The target is a C40 family peptidase from Streptomycetaceae.

Target sequence: MSPTVRNAIRWALGQLGTPYQWGGSCTNAHGPNPRDRCDCSSLMQRAYGTAGVEISRTTYTQINDGHPAPAAALRPGDLVFTEGTTVRPEHVAMFIGAGLVVHAPRPGRVVGVAPVDDMGQVLLAWRITP

Starting binder, a 75-residue minibinder: MVKVFALVDDDGSVIIVVVFRDENGELRFARRKFPSIEEVTKETIRKKFAADLSEEQLKEVEEKYESIILDLLEQ

Computed backbone of the complex, before any changes:
């Protein structure tokens, strides 16, 4: 895996256990302010942003960042979009390998690692770096 | 069942994440850091994850030890 992808994954894993916050910026997930906590897409944006790659803020626009990846051959760093539709996905997670993703799942939960098989149908996958 | 992810960081340290089900069947994860690949042993894995995993789950992780080391060495 590339240094960029490794840095993005490492940063996302640093946010494990922090509360989900819809609309949160993911700028200080361990802090007391809910506005600084992560939602599904801001976790992706911030993780890649700290690795030097800018992607957009929402799932709806993140499907315009990067390149299509085959859902049957995911690689570490790939964004997997679930829920909603292929043109308007409602959830995103980062594949990290070993059949696992890191994501901020939903209100009342925390940033966590889960099997990709627990995400439901992968609607599409995006490879952010070549 | 137990799934394991391992990552070598730029400073040579190792992050290991274990995904497992707790006594209520809920998915959980635990993340632990090791100073280097050389510090990743069956003994240190068991010690670092003892508070999170059952004895049966610890044995599952130990059964994956050789694949974990091979994955780390390929990074």
């Amino acid at each position: 895996m590339s240094p960029t992808v490794r840095n993005a994954i490492r940063w996302a894993l640093g946010q494990l256990g922090t509360p989900y916050q819809w609309g949160g910026s993911c700028t200080n997930a361990h802090g007391p302010n809910p506005r600084d906590r992560c939602d599904c897409s801001s976790l992706m944006q911030r993780a890649y942003g700290t690795a030097g790659v800018e992607i957009s803020r929402t799932t709806y626009t993140q499907i315009n960042d990067g390149h299509p990846a085959p859902a049957a051959a995911l690689r570490p760093g790939d964004l997997v979009f679930t829920e909603g539709t292929t043109v308007r996905p409602e959830h995103v997670a980062m594949f990290i390998g070993a059949g696992l993703v890191v994501h901020a799942p939903r209100p009342g939960r925390v940033v966590g690692v889960a099997p990709v098989d627990d995400m439901g149908q992968v609607l599409l996958a995006w490879r952010i770096t070549p | 069942m137990v799934k394991v992810f391992a990552l070598v960081d730029d400073d040579g340290s190792v992050i290991i994440v274990v995904v497992f089900r707790d006594e209520n069947g809920e998915l959980r994860f635990a993340r632990r850091k090791f100073p280097s690949i050389e510090e990743v042993t069956k003994e240190t894995i068991r010690k670092k994850f003892a508070a999170d995993l059952s004895e049966e789950q610890l044995k599952e992780v130990e059964e994956k030890y050789e694949s974990i080391i091979l994955d780390l060495l390929e990074q």

All structures and outcomes here were computed, and only experiments could show whether any design binds.

## Variant 1: positions 29 and 59

With p.Phe29Trp and p.Lys59Gln, the binder ranked better than the starting design. Phe29, on its third strand, had rested against the target's Leu16 and Gly112. Tryptophan kept both and also reached Gly17 and Val113, suggesting that a broader ring suits a surface where glycines leave the backbone exposed. Position 59, in the binder's second helix, had no lasting contact, though its contribution could not be separated. Both mutations were carried forward, making this the reference.

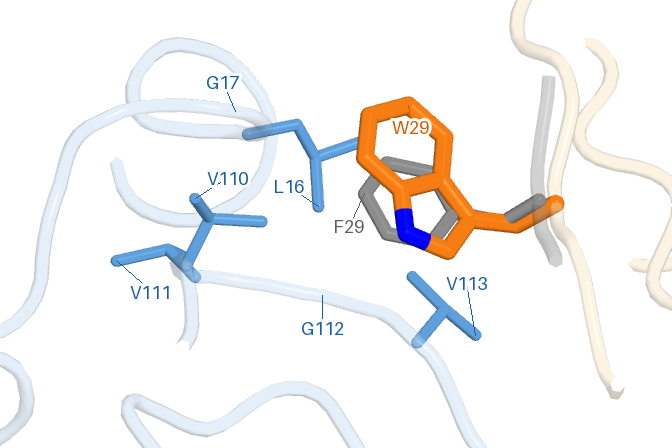
The p.Phe29Trp site, with the old side chain gray, the new one orange, and target residues including Leu16, Gly17, Gly112 and Val113 blue. Here and below, any dashes link polar atoms that lie close in one sampled model; some don't hold up in repeat predictions, and the text doesn't count them.

## Variant 2: positions 3 and 13

The pair p.Lys3Ala and p.Ser13Thr ranked worse than the reference. Lys3, on the binder's first strand, had lain against the target's Leu100 and Pro115, whereas alanine only grazed Ala98 and Leu100. Binder position 13, on the second strand, stayed off the interface. Nearby contacts were reshuffled, and the binder's Val17 and Val19 lost target Val113 and Pro115, respectively. Either mutation could have been responsible.

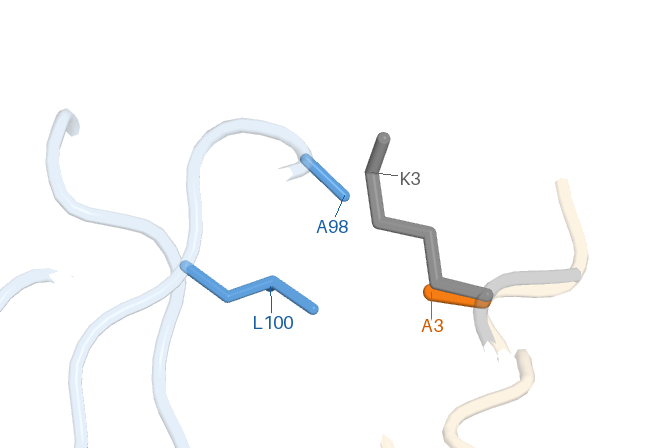
The p.Lys3Ala site near target Ala98 and Leu100, with the old binder laid onto the new pose.

## Variant 3: positions 4 and 29

Combining p.Val4Gly with p.Trp29Asp gave a design that ranked far worse. Aspartate hydrogen-bonded to the backbone of target Val113 but gave up the ring's coverage of Leu16, Gly17 and Gly112. A small, charged group was probably a poor substitute on this nonpolar patch. Binder position 4 skimmed the target both before and after, but glycine may have loosened the first strand.

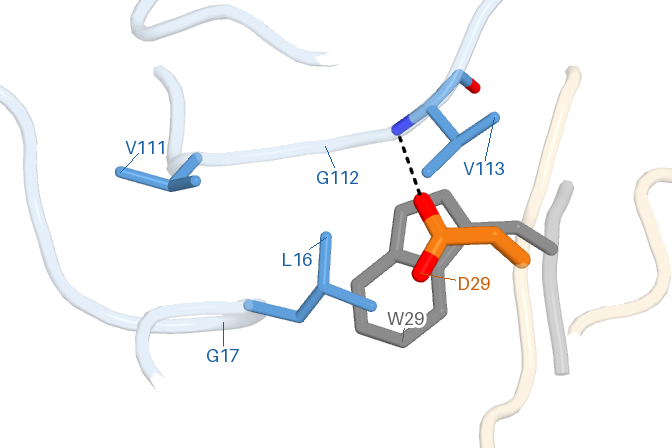
The p.Trp29Asp site beside target Leu16, Gly17, Gly112 and Val113.

## Variant 4: positions 17 and 19

The mutations p.Val17Phe and p.Val19Leu ranked far worse together, and the binder could not be placed reliably. Both valines sat on its second strand, Val17 touching target Val113 and Val19 touching Leu100, Val113 and Pro115. Larger side chains may have overcrowded this hydrophobic center, although no dependable structure showed it.

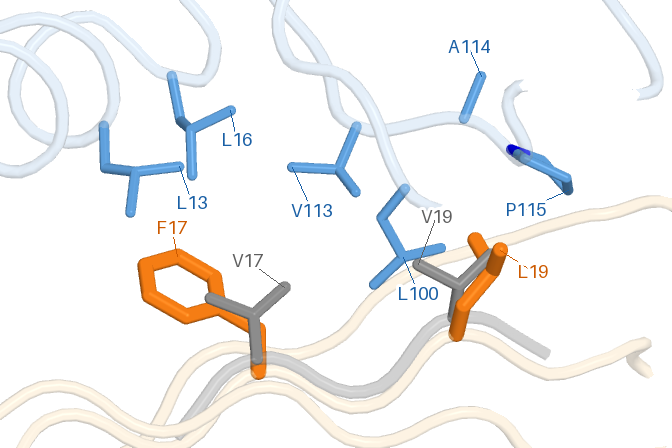
The p.Val17Phe and p.Val19Leu sites among target Leu13, Leu100, Val113 and Pro115.

## Variant 5: positions 3 and 15

A variant carrying p.Lys3Gly and p.Ile15Phe ranked about level with the reference. Glycine lost target Pro115 and merely brushed Leu100. On the binder's second strand, Ile15 had hardly reached target Arg10, while phenylalanine settled against Arg10, Leu13 and Gly14. A gain may have offset a loss, or neither mattered much. The reference stayed.

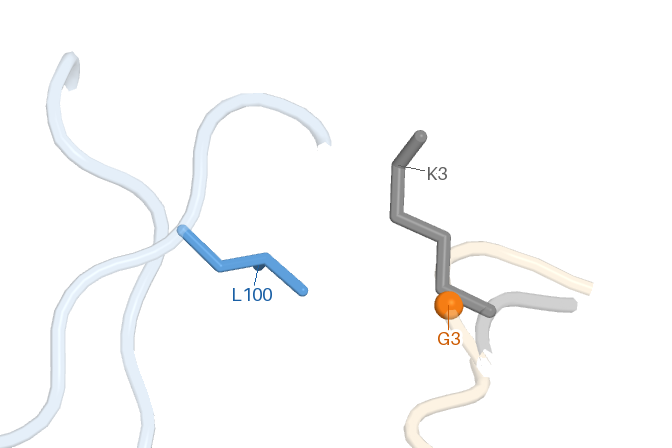
The p.Lys3Gly site near target Leu100, with the old binder superimposed on the new pose.

## Variant 6: positions 3 and 9

With p.Lys3Pro and p.Asp9Glu, the design ranked far worse. Proline touched the target's Ala98 and Leu100 but no longer Pro115. Asp9, on the binder's first strand, had formed a salt bridge with target Arg10, which glutamate failed to keep as the binder moved. Proline lacks a backbone NH and fits strands poorly, so it may have caused that movement despite glutamate preserving the charge.

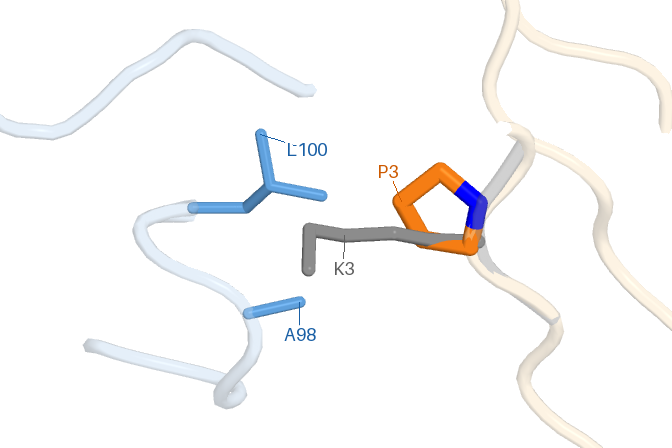
The p.Lys3Pro site by target Ala98 and Leu100, with the old binder overlaid on the new pose.

## Variant 7: positions 3 and 7

Introducing p.Lys3Arg and p.Leu7Ile left the ranking essentially unchanged. Arginine kept target Leu100, hydrogen-bonded to the backbone of Gly99 and formed a salt bridge with Asp117. Further along the first strand, Leu7 had touched the target's Met1, Arg6 and Arg10, while isoleucine met Arg6 and Ile9. The new polar contacts brought no net benefit in this pairing, perhaps because water competes for such groups. Neither mutation was kept.

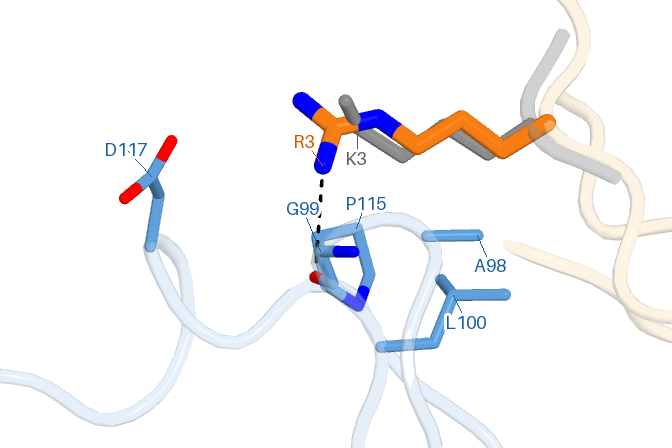
The p.Lys3Arg site with target Gly99, Leu100, Pro115 and Asp117.

## Variant 8: positions 7 and 21

The combination of p.Leu7Ser and p.Arg21Tyr ranked far worse. Serine held on to target Arg10 but lost Met1 and Arg6. Position 21, on the binder's second strand, traded a glancing contact with target Asp118 for one with Pro115. The binder shifted, and its Asp9 lost the salt bridge to Arg10. Small, polar serine probably left the target's helix poorly covered, though tyrosine may have shared the blame.

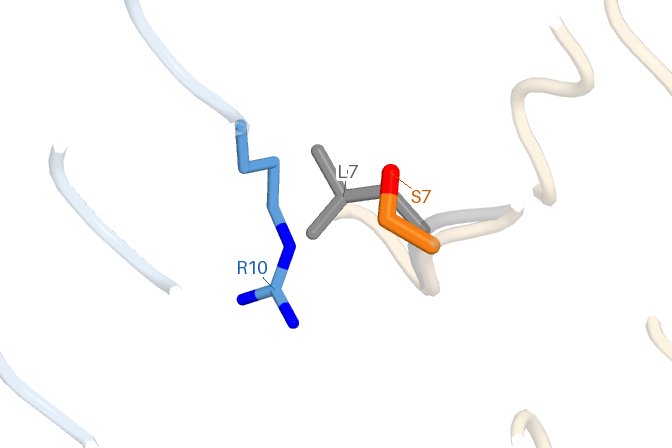
The p.Leu7Ser site beside target Arg10, with the old binder laid onto the new pose.

## Variant 9: positions 10 and 17

Pairing p.Asp10Glu with p.Val17Ala also ranked far worse, leaving no trustworthy model of the complex. Asp10, in a binder loop, had made salt bridges with target Arg6 and Arg10, while Val17 had touched Val113. A longer acid might have misaligned the charges, or alanine might have left a cavity. With Variant 4, this hinted that position 17 prefers a valine-sized residue.

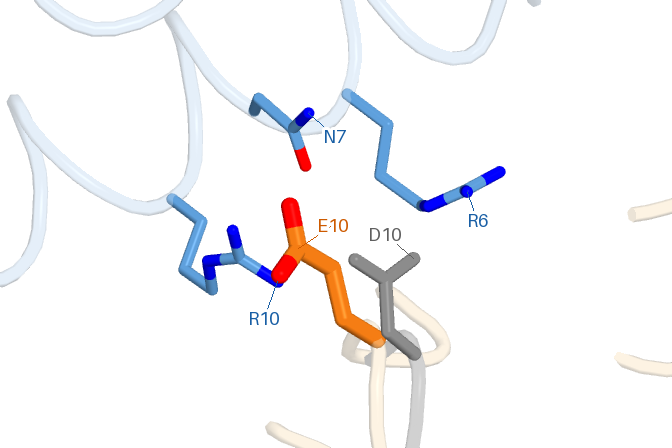
The p.Asp10Glu site near target Arg6, Asn7 and Arg10, with the variant laid onto the earlier design's pose.

## Variant 10: positions 9 and 75

After p.Asp9Phe and p.Gln75Glu, the binder ranked worse. Phenylalanine still leaned on target Arg10 but could not form aspartate's salt bridge. The binder's terminal residue, at position 75, made no persistent contact in either form. Losing the negative charge beside an arginine was the more visible explanation, though it was not tested alone.

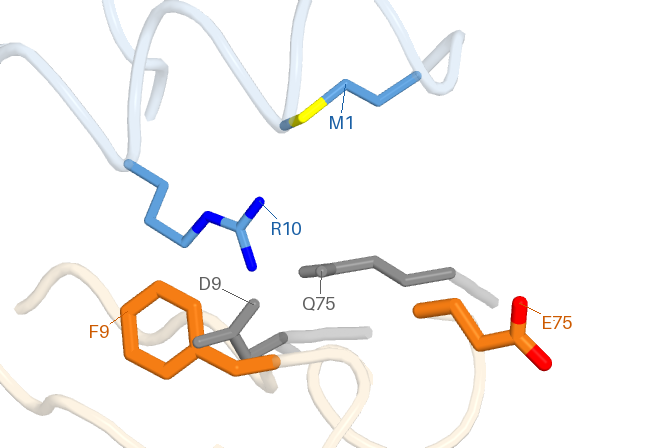
The p.Asp9Phe and p.Gln75Glu sites with target Met1 and Arg10.

## Variant 11: positions 3 and 9

Together, p.Lys3Ala and p.Asp9Met ranked far worse. Alanine again made only faint contact with target Ala98 and Leu100, and methionine touched Arg10 without a salt bridge. The binder changed position, and its Phe5, Leu7 and Val17 lost target Ile9, Arg6 and Val113, respectively. Weakening both ends of the first strand's contact surface may have let it slide.

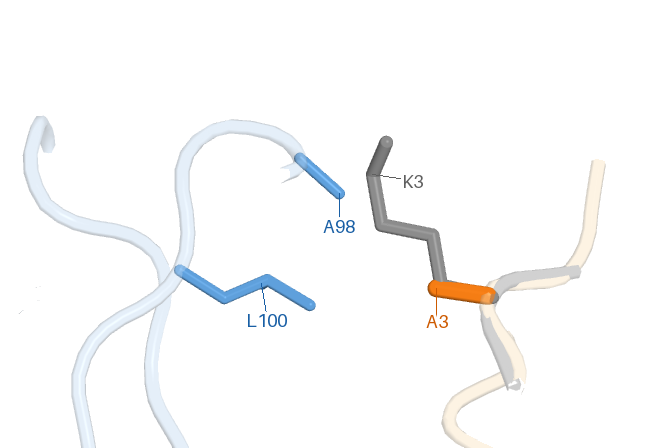
The p.Lys3Ala site near target Ala98 and Leu100, with the old binder superimposed on the new pose.

## Variant 12: positions 7 and 73

The design with p.Leu7Phe and p.Leu73Glu ranked better. Phenylalanine gave up target Met1, kept Arg6 and Arg10, and added Ile9 and Leu13. A flat ring plausibly suits this helix face, where it can cover both hydrophobic residues and the nonpolar stems of arginines. The binder's Val8 gained a backbone hydrogen bond to Arg10, while its Phe5 exchanged Ile9 and Leu13 for Leu100.

Position 73, in the binder's second helix, stayed off the target, but an indirect benefit could not be excluded. Both mutations entered the reference.

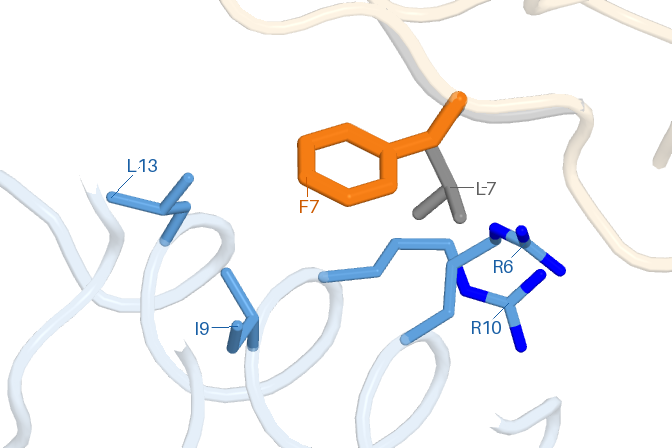
The p.Leu7Phe site against target Arg6, Ile9, Arg10 and Leu13, with the old binder overlaid on the new pose.

## Variant 13: positions 15 and 64

With p.Ile15Thr and p.Lys64Gln added, the binder ranked better than that new reference. Neither position 15, on the second strand, nor position 64, in the second helix, held a lasting target contact before or after. The binder's Phe5 regained target Leu13, but the contacts did not otherwise explain the gain. This variant became the reference.

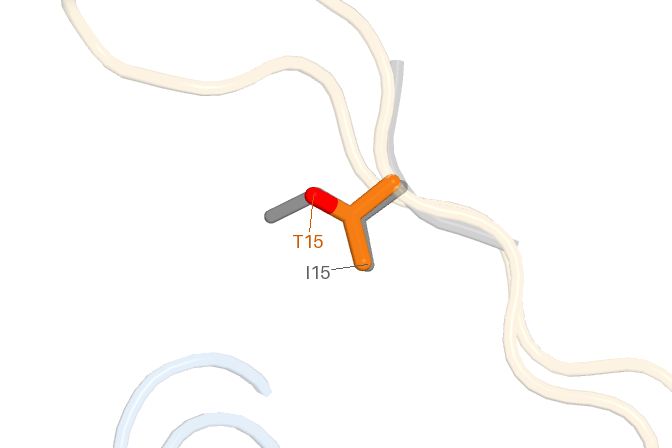
The p.Ile15Thr site, with no target residue close enough to be drawn.

## Variant 14: positions 1 and 66

The mutations p.Met1Gly and p.Glu66Asp made no appreciable difference to the ranking. The binder's first residue and position 66 in its second helix remained outside the interface, consistent with that result. Neither change was carried forward.

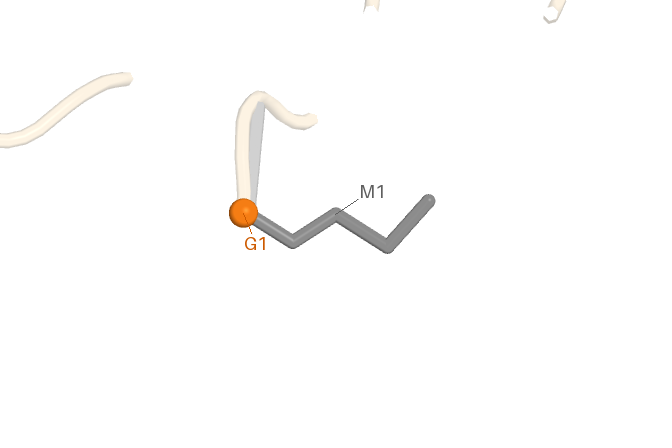
The p.Met1Gly site, with no target residue near enough to appear.

## Variant 15: positions 3 and 5

Two first-strand mutations, p.Lys3Leu and p.Phe5Leu, ranked worse as a pair. Leu3 kept lysine's contacts with target Ala98 and Leu100 and added Ile96. Phe5 had spanned target Leu13, Ile96 and Leu100, but leucine fell short of Leu100. The ring may have filled this hydrophobic patch more completely, although the loss of lysine could also have mattered.

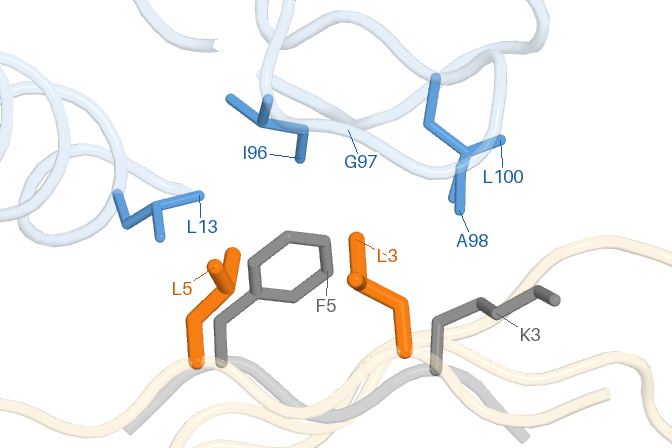
The p.Lys3Leu and p.Phe5Leu sites beside target Leu13, Ile96, Ala98 and Leu100.

## Variant 16: positions 7 and 27

A binder bearing p.Phe7Pro and p.Leu27Glu ranked far worse, and its placement became uncertain. Phe7 had covered the target's helix, while Leu27, on the third strand, had rested on target Val113, Ala114 and Pro115. Proline likely disturbed the first strand as well as removing the ring, and glutamate brought a charge to a nonpolar patch. Either might have been enough.

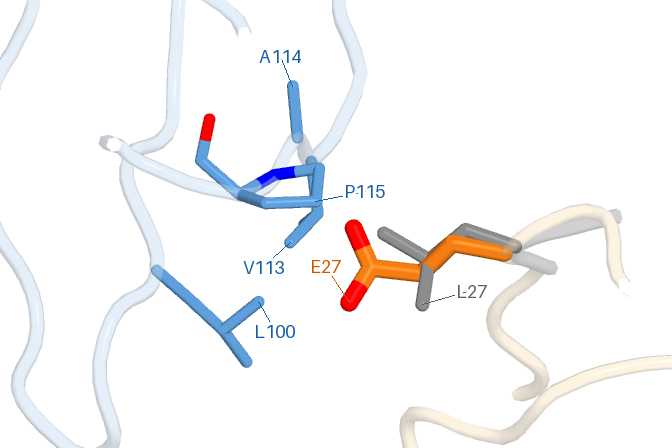
The p.Leu27Glu site near target Leu100, Val113, Ala114 and Pro115, with the variant laid onto the earlier design's pose.

## Variant 17: positions 7 and 31

With p.Phe7Ser and p.Arg31Trp, the design ranked far worse and no reliable arrangement emerged. Arg31, on the binder's third strand, had hydrogen-bonded to the backbone of target Leu13, Gly14 and Leu16, where the helix ends. Arginine can donate to several exposed carbonyls at once, which tryptophan cannot. Serine at position 7 had also accompanied a large drop in Variant 8, so both mutations were plausible causes.

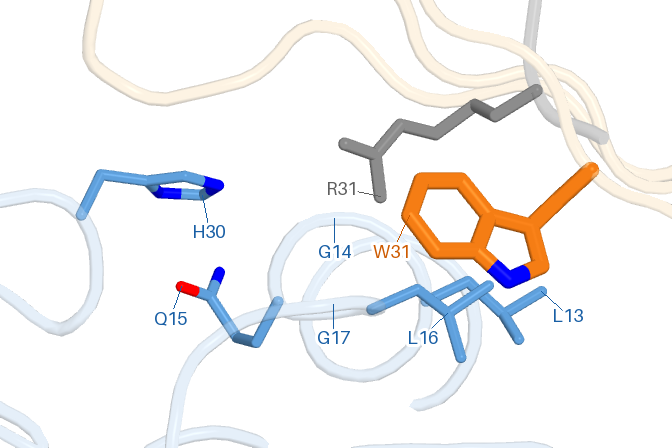
The p.Arg31Trp site beside target Leu13, Gly14, Gln15 and Leu16.

## Variant 18: positions 9 and 37

The pair p.Asp9Glu and p.Ile37Val ranked on a par with the reference. By now the binder's Asp9 scarcely reached target Arg10, and the longer glutamate restored a salt bridge without a net gain. Position 37, in a binder loop, stayed clear of the target. Glutamate was thus tolerated here, pointing toward proline in Variant 6, although the reference had since changed. Neither mutation was retained.

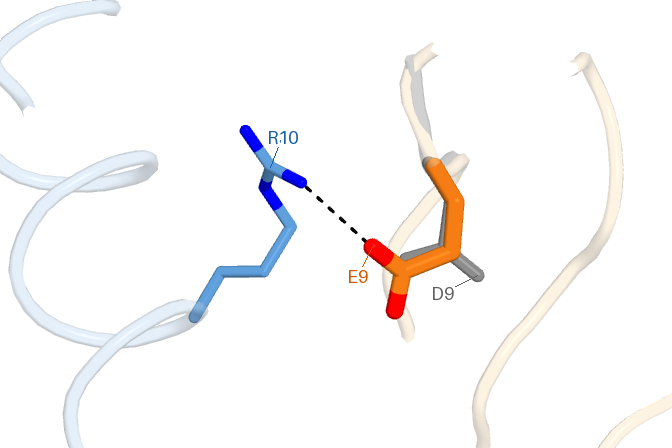
The p.Asp9Glu site next to target Arg10.

## Variant 19: positions 5 and 19

Combining p.Phe5Tyr and p.Val19Gly ranked far worse, with no dependable placement on the target. The binder's Phe5 had contacted target Leu13, Ile96 and Leu100, and its Val19 had met Leu100 and Val113. Tyrosine may have forced a hydroxyl into nonpolar surroundings, while glycine probably left a gap and weakened the second strand. Their effects could not be separated.

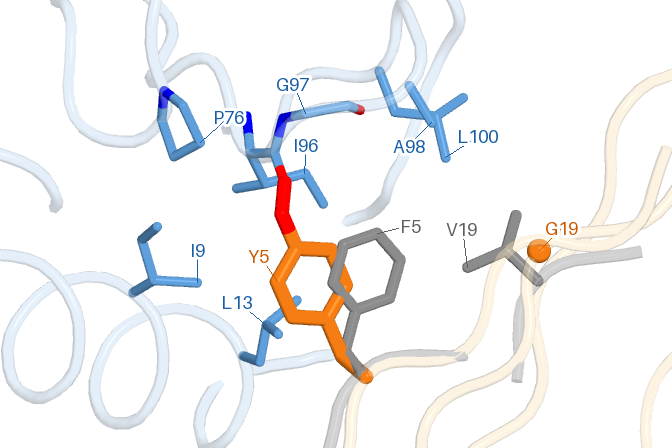
The p.Phe5Tyr and p.Val19Gly sites near target Ile9, Leu13, Ile96 and Leu100.

## The best design

Variant 13 was the best overall, ranking far better than the start with a confidently predicted interface. It carried p.Leu7Phe, p.Ile15Thr, p.Phe29Trp, p.Lys59Gln, p.Lys64Gln and p.Leu73Glu.

Final sequence: MVKVFAFVDDDGSVTIVVVFRDENGELRWARRKFPSIEEVTKETIRKKFAADLSEEQLQEVEEQYESIILDLEEQ

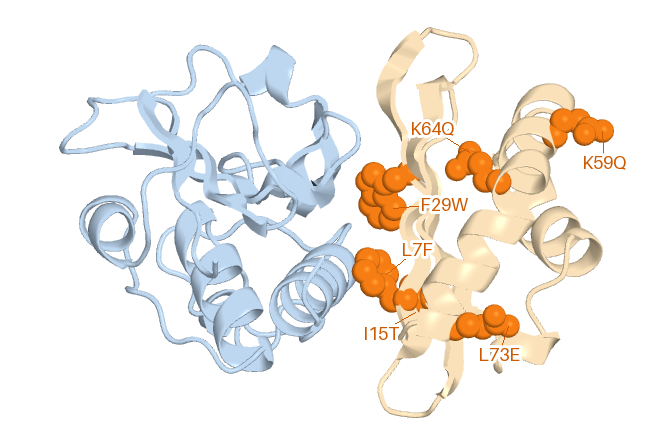
The final complex, with the target pale blue, the binder pale orange and side chains differing from the start as orange spheres.

## What this target wants

Because every mutation came with a partner, preferences at single positions remain inferences. The predictions favored a hydrophobic sheet face with well-placed aromatic rings: binder Phe5 against target Leu13, Ile96 and Leu100, Phe7 along the helix from Arg6 to Leu13, and Trp29 over Leu16 and Gly17. They favored compact valines at binder positions 17 and 19, facing target Leu13, Leu100 and Val113, and nonpolar Leu27 against the stretch from Val113 to Pro115.

Around that core, the models favored binder Arg31 for the backbone at the target helix's end, and Asp10 and the Val8 backbone for target Arg10. Position 9 fared best with an acid, while position 3 tolerated lysine, arginine or, in one pairing, glycine. Added salt bridges brought no clear predicted benefit.

The predictions argued against proline or glycine in the middle of the contacting strands, small polar or acidic replacements at positions 7, 27 and 29, and resizing the central valines.